The target is a YozE SAM-like domain-containing protein from Paenibacillaceae.

Target sequence: MSFDDLLKDLQGQKDVQEDPNNISLSKLFNDSFMRKHTRHQSFDEFNEKGNFQVQTYEDVSNILEELYDRHVARETDFRDWNHMLDTAKKEYNPS

Starting binder sequence: SREELIEIVEEAAKAERAFNRNIYAITREVIPKLEKAGGGEAKFLEKILFNLQQIYSRVKKANEKTAESIKRRVEELDN

This is the structural model for those sequences.
């Protein structure tokens, strides 16, 4: 947790910390999605191209936003990470 | 005291926000220059971005470790 998160916790601004949209990155960015929207065969290949090691949302939070956004823009059809993530969530949510 | 620890966390959170703001500002300035650069200049700017990423990640992880330690101290005081 960050100091900002800790401060909120200590001041009684409790978490609604469960993110019901916390579908694992491996499920969202399966091989079908990656082949459709990128030139890469997998999420791991996409990340290896930029020398990123990403398995979890925490891993992404440890990367400077502008760096990862640049990587996404260069290697996919998306404008940035949030656009890529939102699209994956929409496509994963089967009917 | 609990109140003293909260004051420490307030100052740490201010520093954390200021650090992030400064790192983000530098990154946002460097990326457009890298997009236009070639040869040795591009390699130099990529090295700067790599070093910024390392600094950001190391400081973020150190802050998280310290925040967890303070949280445990507060929980001890609340018991």
């Amino acid at each position: 947790m960050s100091f900002d998160d800790l401060l909120k916790d200590l001041q009684g601004q409790k978490d609604v910390q469960e993110d019901p949209n916390n579908i694992s990155l491996s499920k969202l960015f399966n091989d079908s999605f990656m082949r459709k929207h990128t030139r890469h065969q997998s999420f791991d290949e996409f990340n290896e191209k930029g020398n990123f090691q990403v398995q979890t949302y925490e891993d992404v939070s440890n990367i400077l936003e502008e760096l990862y956004d640049r990587h996404v823009a260069r290697e996919t059809d998306f404008r940035d990470w949030n656009h890529m993530l939102d699209t994956a969530k929409k496509e994963y949510n089967p009917s | 005291s609990r109140e003293e620890l909260i004051e420490i966390v307030e100052e740490a959170a201010k520093a954390e926000r200021a650090f992030n703001r400064n790192i983000y500002a530098i990154t946002r300035e460097v990326i457009p220059k890298l997009e236009k650069a070639g040869g040795g200049e591009a390699k130099f700017l990529e090295k700067i971005l790599f070093n910024l990423q390392q600094i950001y990640s190391r400081v973020k992880k150190a802050n998280e470790k310290t925040a967890e330690s303070i949280k445990r101290r507060v929980e001890e005081l609340d018991n």

Every structure here, and every gain, loss or neutral effect, is a computational estimate rather than a measurement.

The first step models L49D in the binder, and the predicted complex is severely destabilized. In the starting design, which serves as the baseline, L49 on helix 2 rests against target L67. The aspartate variant has no reliable docking geometry, plausibly because a short, charged side chain is costly to bury against a leucine. L49 stays.

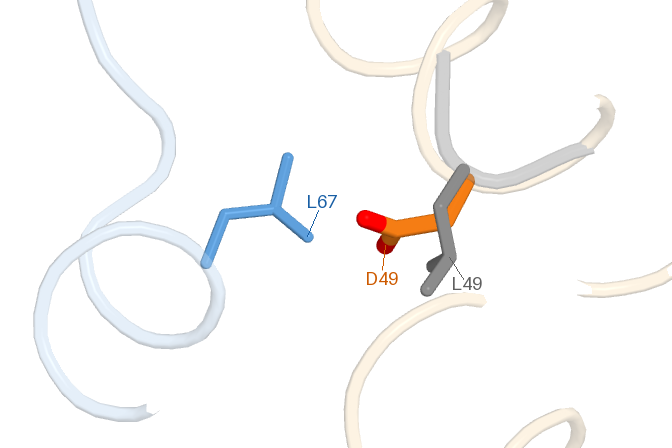
L49D is overlaid on the baseline pose near target L67, with the old side chain gray, the new one orange and target residues blue. Only one of the repeated predictions is pictured each time, with dashes for its possible hydrogen bonds; the description keeps to bonds found in a majority of the models.

Scored against the baseline, E10F/A13Y/Q53M is predicted to bind far worse. On helix 1, binder E10 contacts target L7 and A13 contacts target F3. On helix 2, Q53 hydrogen-bonds to the target backbone at N62 and L64 while lying against I63 and L67. The variant cannot be placed with confidence. Methionine lacks the amide for those bonds, and the new rings may crowd helix 1, but the effects cannot be separated. None is kept.

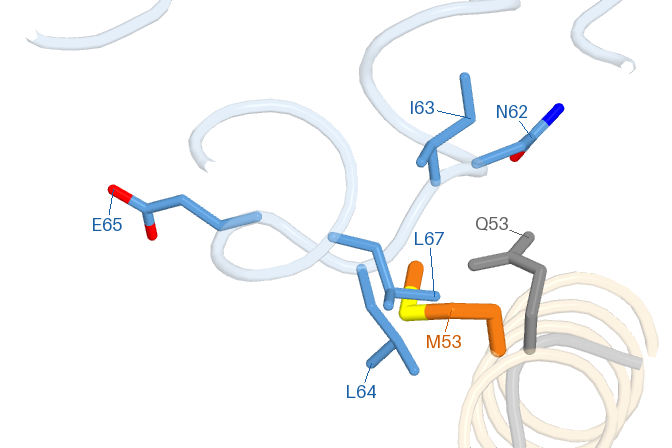
Q53M is overlaid on the baseline pose beside target N62, I63, L64, E65 and L67.

E64K appears in the model to bind more strongly than the baseline. The glutamate on binder helix 2 sits close to target E58, pairing like charges. Lysine forms a salt bridge there, so the likely benefit is repulsion turned into attraction. Binder E16 also gains contact with target S2, and binder K60 bonds to the backbone of target S61. E64K joins the baseline.

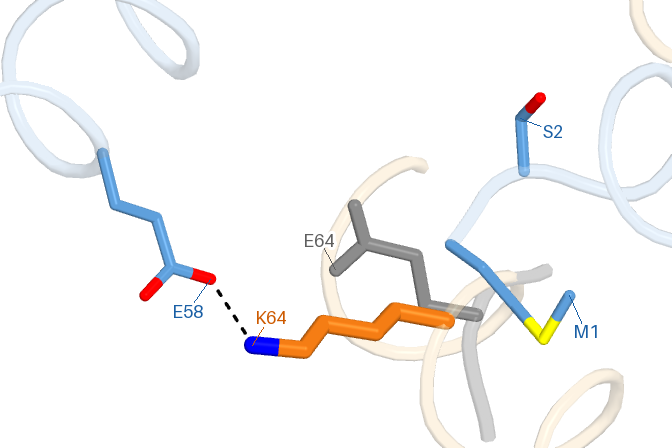
E64K is shown with target M1, S2 and E58.

For V9A, the computed effect on complex formation is negligible. Valine on helix 1 touches target L6 and L7, whereas alanine reaches only L7. Other contacts shift both ways: binder T27 picks up target L67, for example, while binder E16 loses its bond to the backbone of target D4. Valine's extra bulk seems dispensable, but the baseline is unchanged.

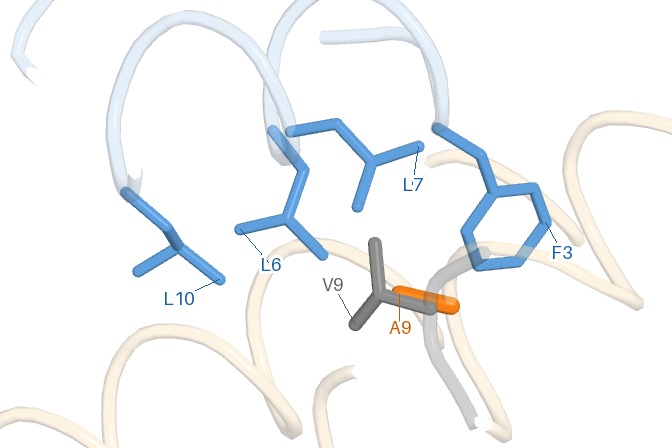
V9A is shown among target F3, L6, L7 and L10.

When Y24H is modeled, the complex is stabilized. Tyrosine on helix 1 lies against target L64, while the smaller histidine contacts target E66 and hydrogen-bonds to it. Binder T27 also settles against E66, and binder R28 gains a salt bridge to target E65. A compact polar ring apparently helps this stretch engage the target's acidic patch. Y24H is carried forward with E64K.

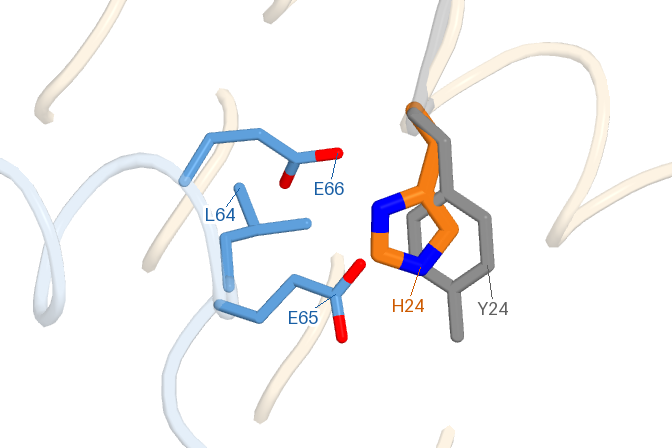
Y24H is shown beside target L64, E65 and E66.

Compared with this baseline, I23E/K61R/I70V has far worse predicted binding. I23 on helix 1 packs against target L64, which glutamate hardly reaches. On helix 2, position 61 only grazes target N62 with either side chain, and V70 preserves the contact with target L6. Binder K60 loses its packing against target S61. Putting a charge at a hydrophobic contact makes I23E the likeliest cause, though it is not isolated. The set is dropped.

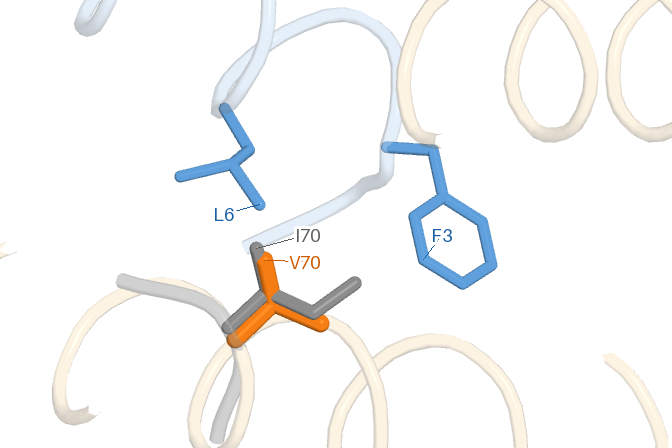
I70V is shown with target F3 and L6.

A12W is expected to bind less strongly than the baseline. Both alanine and tryptophan at this helix 1 position meet target F3, so the contacts do not explain the loss. The space beside the phenylalanine may simply fit a methyl group better than a bulky indole. A12 stays.

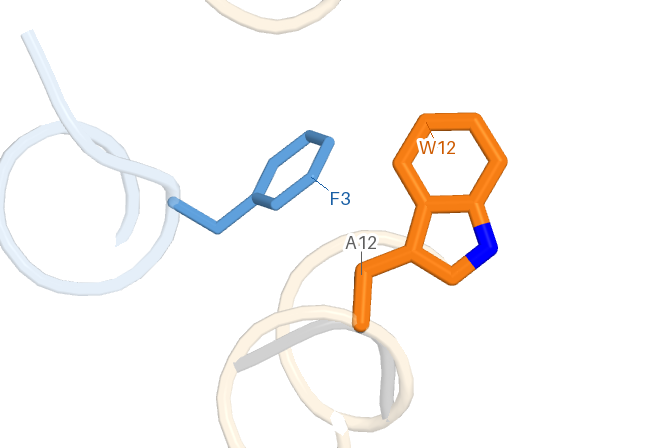
A12W is shown next to target F3.

For I6M/V9A/L34A, the predicted consequence is a gain in binding. All lie on helix 1. M6 keeps isoleucine's contact with target L10, A9 holds target L7 but releases L6, and A34 gives up a marginal contact with target R70. New salt bridges join binder E35 to target R74 and binder E46 to target R70, although binder E16 loses its bond to the backbone of target D4. Trimming L34 may give the arginines room to pair, but the credit belongs to the set, since only V9A has been assessed alone and it makes little difference. All three mutations enter the baseline.

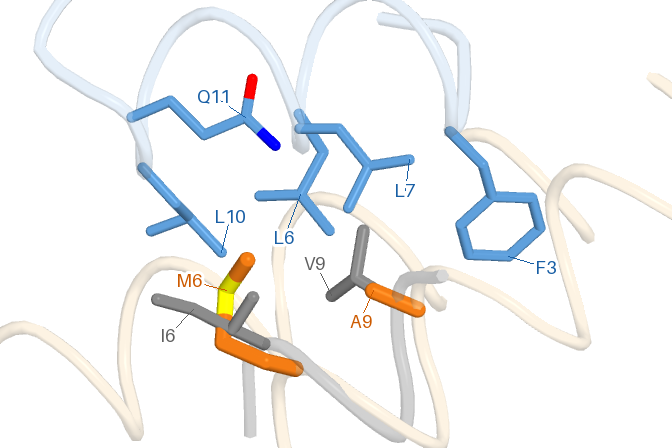
V9A and I6M are shown with target F3, L6, L7, L10 and Q11.

Modeling A12R/I23N/K71N destabilizes the complex. Binder R12 still meets target F3, but N23 scarcely reaches target L64. On helix 2, N71 retains packing with target M1 and L6 while losing lysine's salt bridge to target D9. Poorer hydrophobic cover, the missing charge pair and added bulk at position 12 could each contribute. The baseline stands.

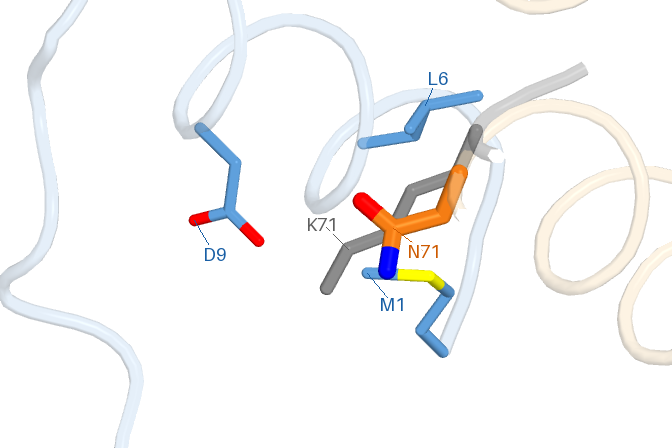
K71N is shown with target M1, L6 and D9.

Against the baseline, the computed binding of I23F/Q53T/N63F is far worse, and no dependable pose emerges. In the baseline, binder I23 covers target L64, N63 on helix 2 touches target F3, and Q53 bonds to the target backbone. Threonine is probably too short to reproduce those bonds, and the phenylalanines may not fit. Both variants that replace Q53 so far fare very poorly, which suggests its importance without isolating it. None of these mutations is retained.

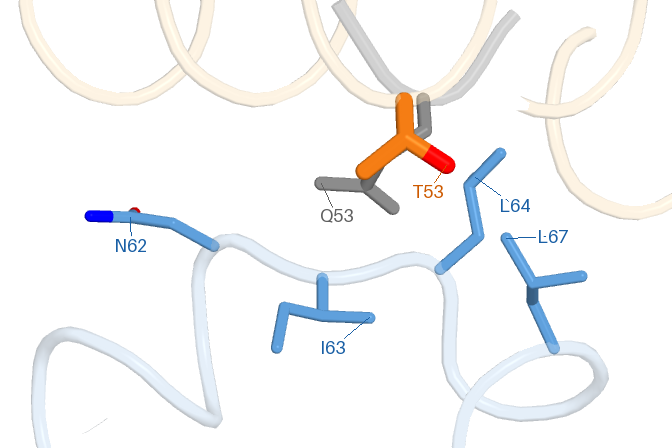
Q53T is overlaid on the baseline pose near target N62, I63, L64 and L67.

K60R seems, by prediction, to bind about as strongly as the baseline. Either side chain reaches from helix 2 to hydrogen-bond with the backbone of target S61. Arginine adds packing there, and binder K64 gains hydrogen bonds to target S61 and N62, yet the extra contacts bring no clear advantage. Either long, basic donor appears adequate, and K60 remains.

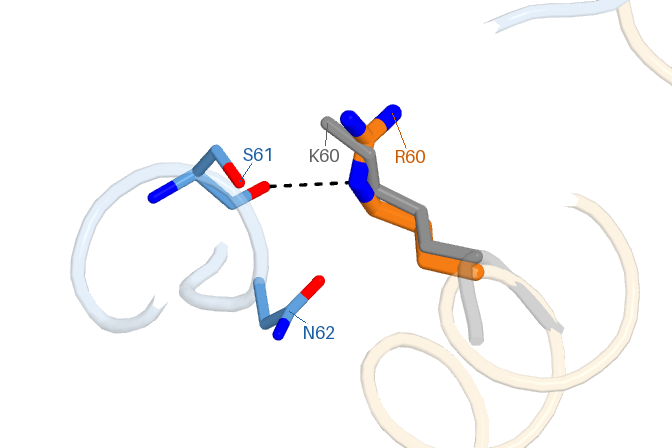
K60R is shown beside target S61 and N62.

The modeled consequence of E16W is a loss in binding. Glutamate on helix 1 lies against target S2 and F3 and accepts a hydrogen bond from the F3 backbone, despite the like charge of target D4 nearby. Tryptophan only brushes target D9, L10 and G12, and binder A13 loses target F3, suggesting that the helix has shifted on the target. E16 probably helps set its position, and is kept.

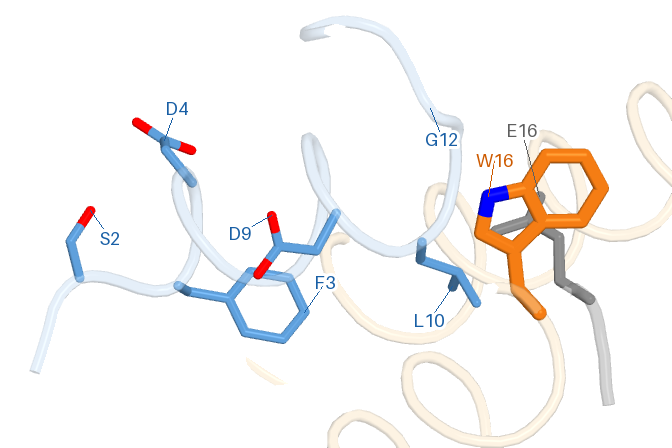
E16W is shown with target S2, F3, D4, D9, L10 and G12.

With A12G/L49A/K61L, the modeled complex is less stable. Binder G12 no longer packs against target F3, A49 is almost out of reach of target L67, and L61 makes no lasting target contact. Other contacts rearrange, including the loss of a bond from binder R2 to the backbone of target L10. Reduced nonpolar packing is a reasonable explanation, and glycine may also loosen helix 1, but no single mutation can be blamed. The set is discarded.

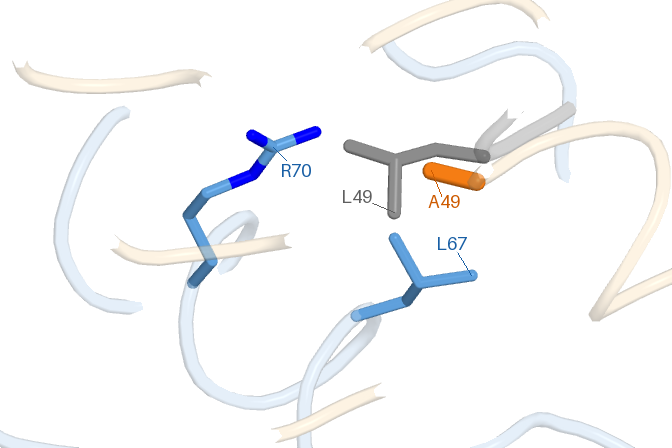
L49A is shown near target L67 and R70.

Scored against the baseline, T27V has roughly equivalent predicted binding. Threonine on helix 1 contacts target E66, and the similarly shaped valine keeps that contact while adding target L64. The hydroxyl seems unnecessary, and the additional packing offers no evident benefit. T27 stays.

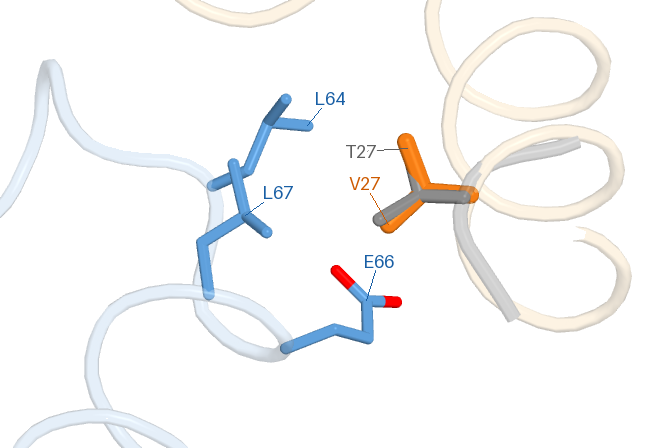
T27V is shown with target L64, E66 and L67.

H24Y appears to bind less strongly than the baseline in the model. Tyrosine returns to target L64, giving up histidine's hydrogen bond and packing with target E66. Binder T27 also loses E66, and binder R28 loses its salt bridge to target E65. This mirrors the Y24H step and supports the idea that histidine organizes binding at the acidic patch. H24 is retained.

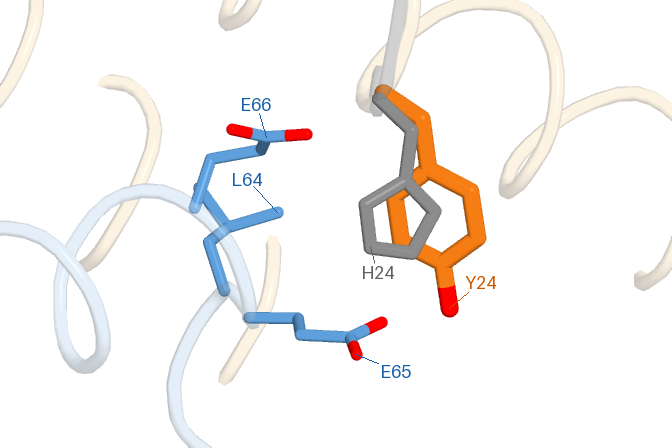
H24Y is shown beside target L64, E65 and E66.

For E35D/L49D/K60N, the computed result is a large loss in binding. The baseline residues supply salt bridges to target R70 and R74, packing against target L67 and a bond to the backbone of target S61, respectively. The variant has no trustworthy pose from which to read new contacts. L49D alone has a similar effect on the starting design, so it may be enough to explain this one. The baseline is unchanged.

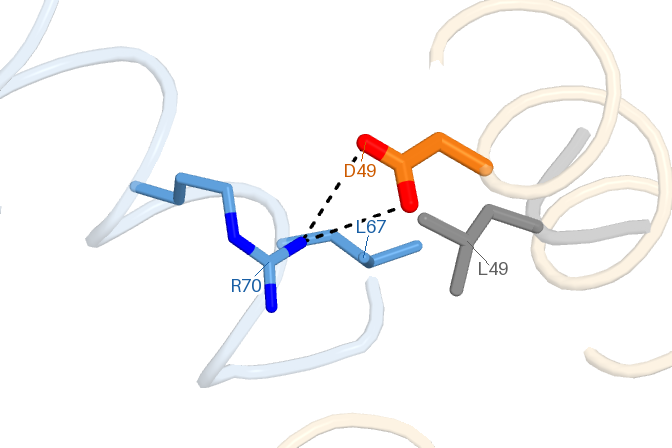
L49D is overlaid on the baseline pose near target L67 and R70.

When E35D is modeled alone, the stability of the complex is essentially unaffected. The shorter acid on helix 1 keeps the salt bridge to target R70 but loses R74, while binder T27 and I31 gain contact with target L67 and R70, respectively. The R74 pairing looks dispensable, and E35D is unlikely to be the main cause of the preceding loss. E35 stays.

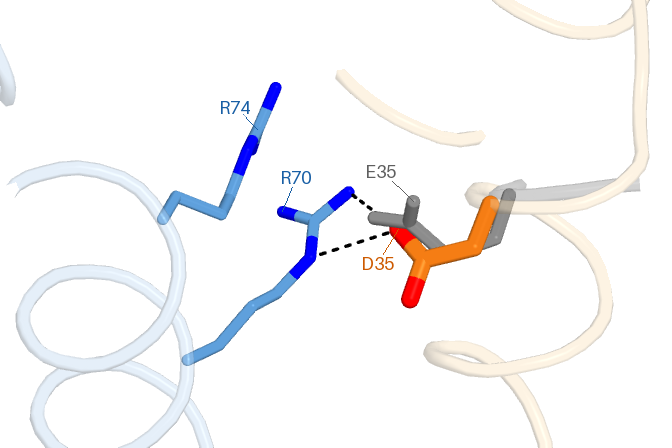
E35D is shown with target R70 and R74.

Compared with the baseline, K64E is predicted to bind worse. The salt bridge from helix 2 to target E58 gives way to neighboring negative charges, with no other change in contacts. Together with E64K, this points to charge complementarity as what matters here. K64 is kept.

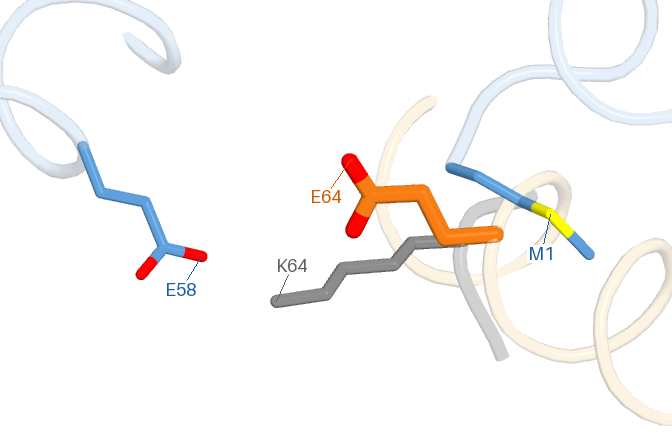
K64E is shown with target M1 and E58.

The best design overall is I6M/V9A/Y24H/L34A/E64K. It has a confidently modeled interface and is predicted to bind far better than the starting design.

Final binder sequence: SREELMEIAEEAAKAERAFNRNIHAITREVIPKAEKAGGGEAKFLEKILFNLQQIYSRVKKANKKTAESIKRRVEELDN

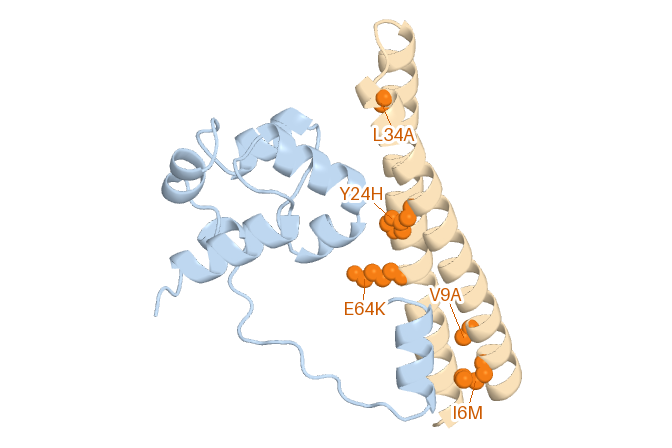
The whole final complex is shown with the target pale blue, the binder pale orange and the side chains that differ from the start as orange spheres.

The predictions favor a binder that covers two hydrophobic areas of this target and matches the charges around them. Target F3, L6, L7 and L10 are met by binder M6, A9, A12, A13, A67, I70 and V74. Alanine is preferred to tryptophan at position 12, while position 9 accepts alanine or valine. Target L64 and L67 are met by binder I23, I31, L49 and Y56. The case for a nonpolar side chain is clearest at 49, and at 23 it rests on combined mutations.

Polar side chains that reach the target backbone also appear valuable: glutamate at binder position 16, lysine or arginine at 60 and, judging from combined mutations only, glutamine at 53. The models favor lysine at 64 opposite target E58, and histidine over tyrosine at 24 opposite target E66. Either acid serves at 35 opposite target R70, and position 27 takes threonine or valine. Binder R17, R28, E46 and K71 supply further salt bridges whose individual worth is untested, and M6, A9 and A34 are supported as a group.

The predictions argue against acids at binder positions 49 and 64 and tryptophan at 12 or 16. Less certainly, they also disfavor a polar residue at 23 and the replacement of Q53.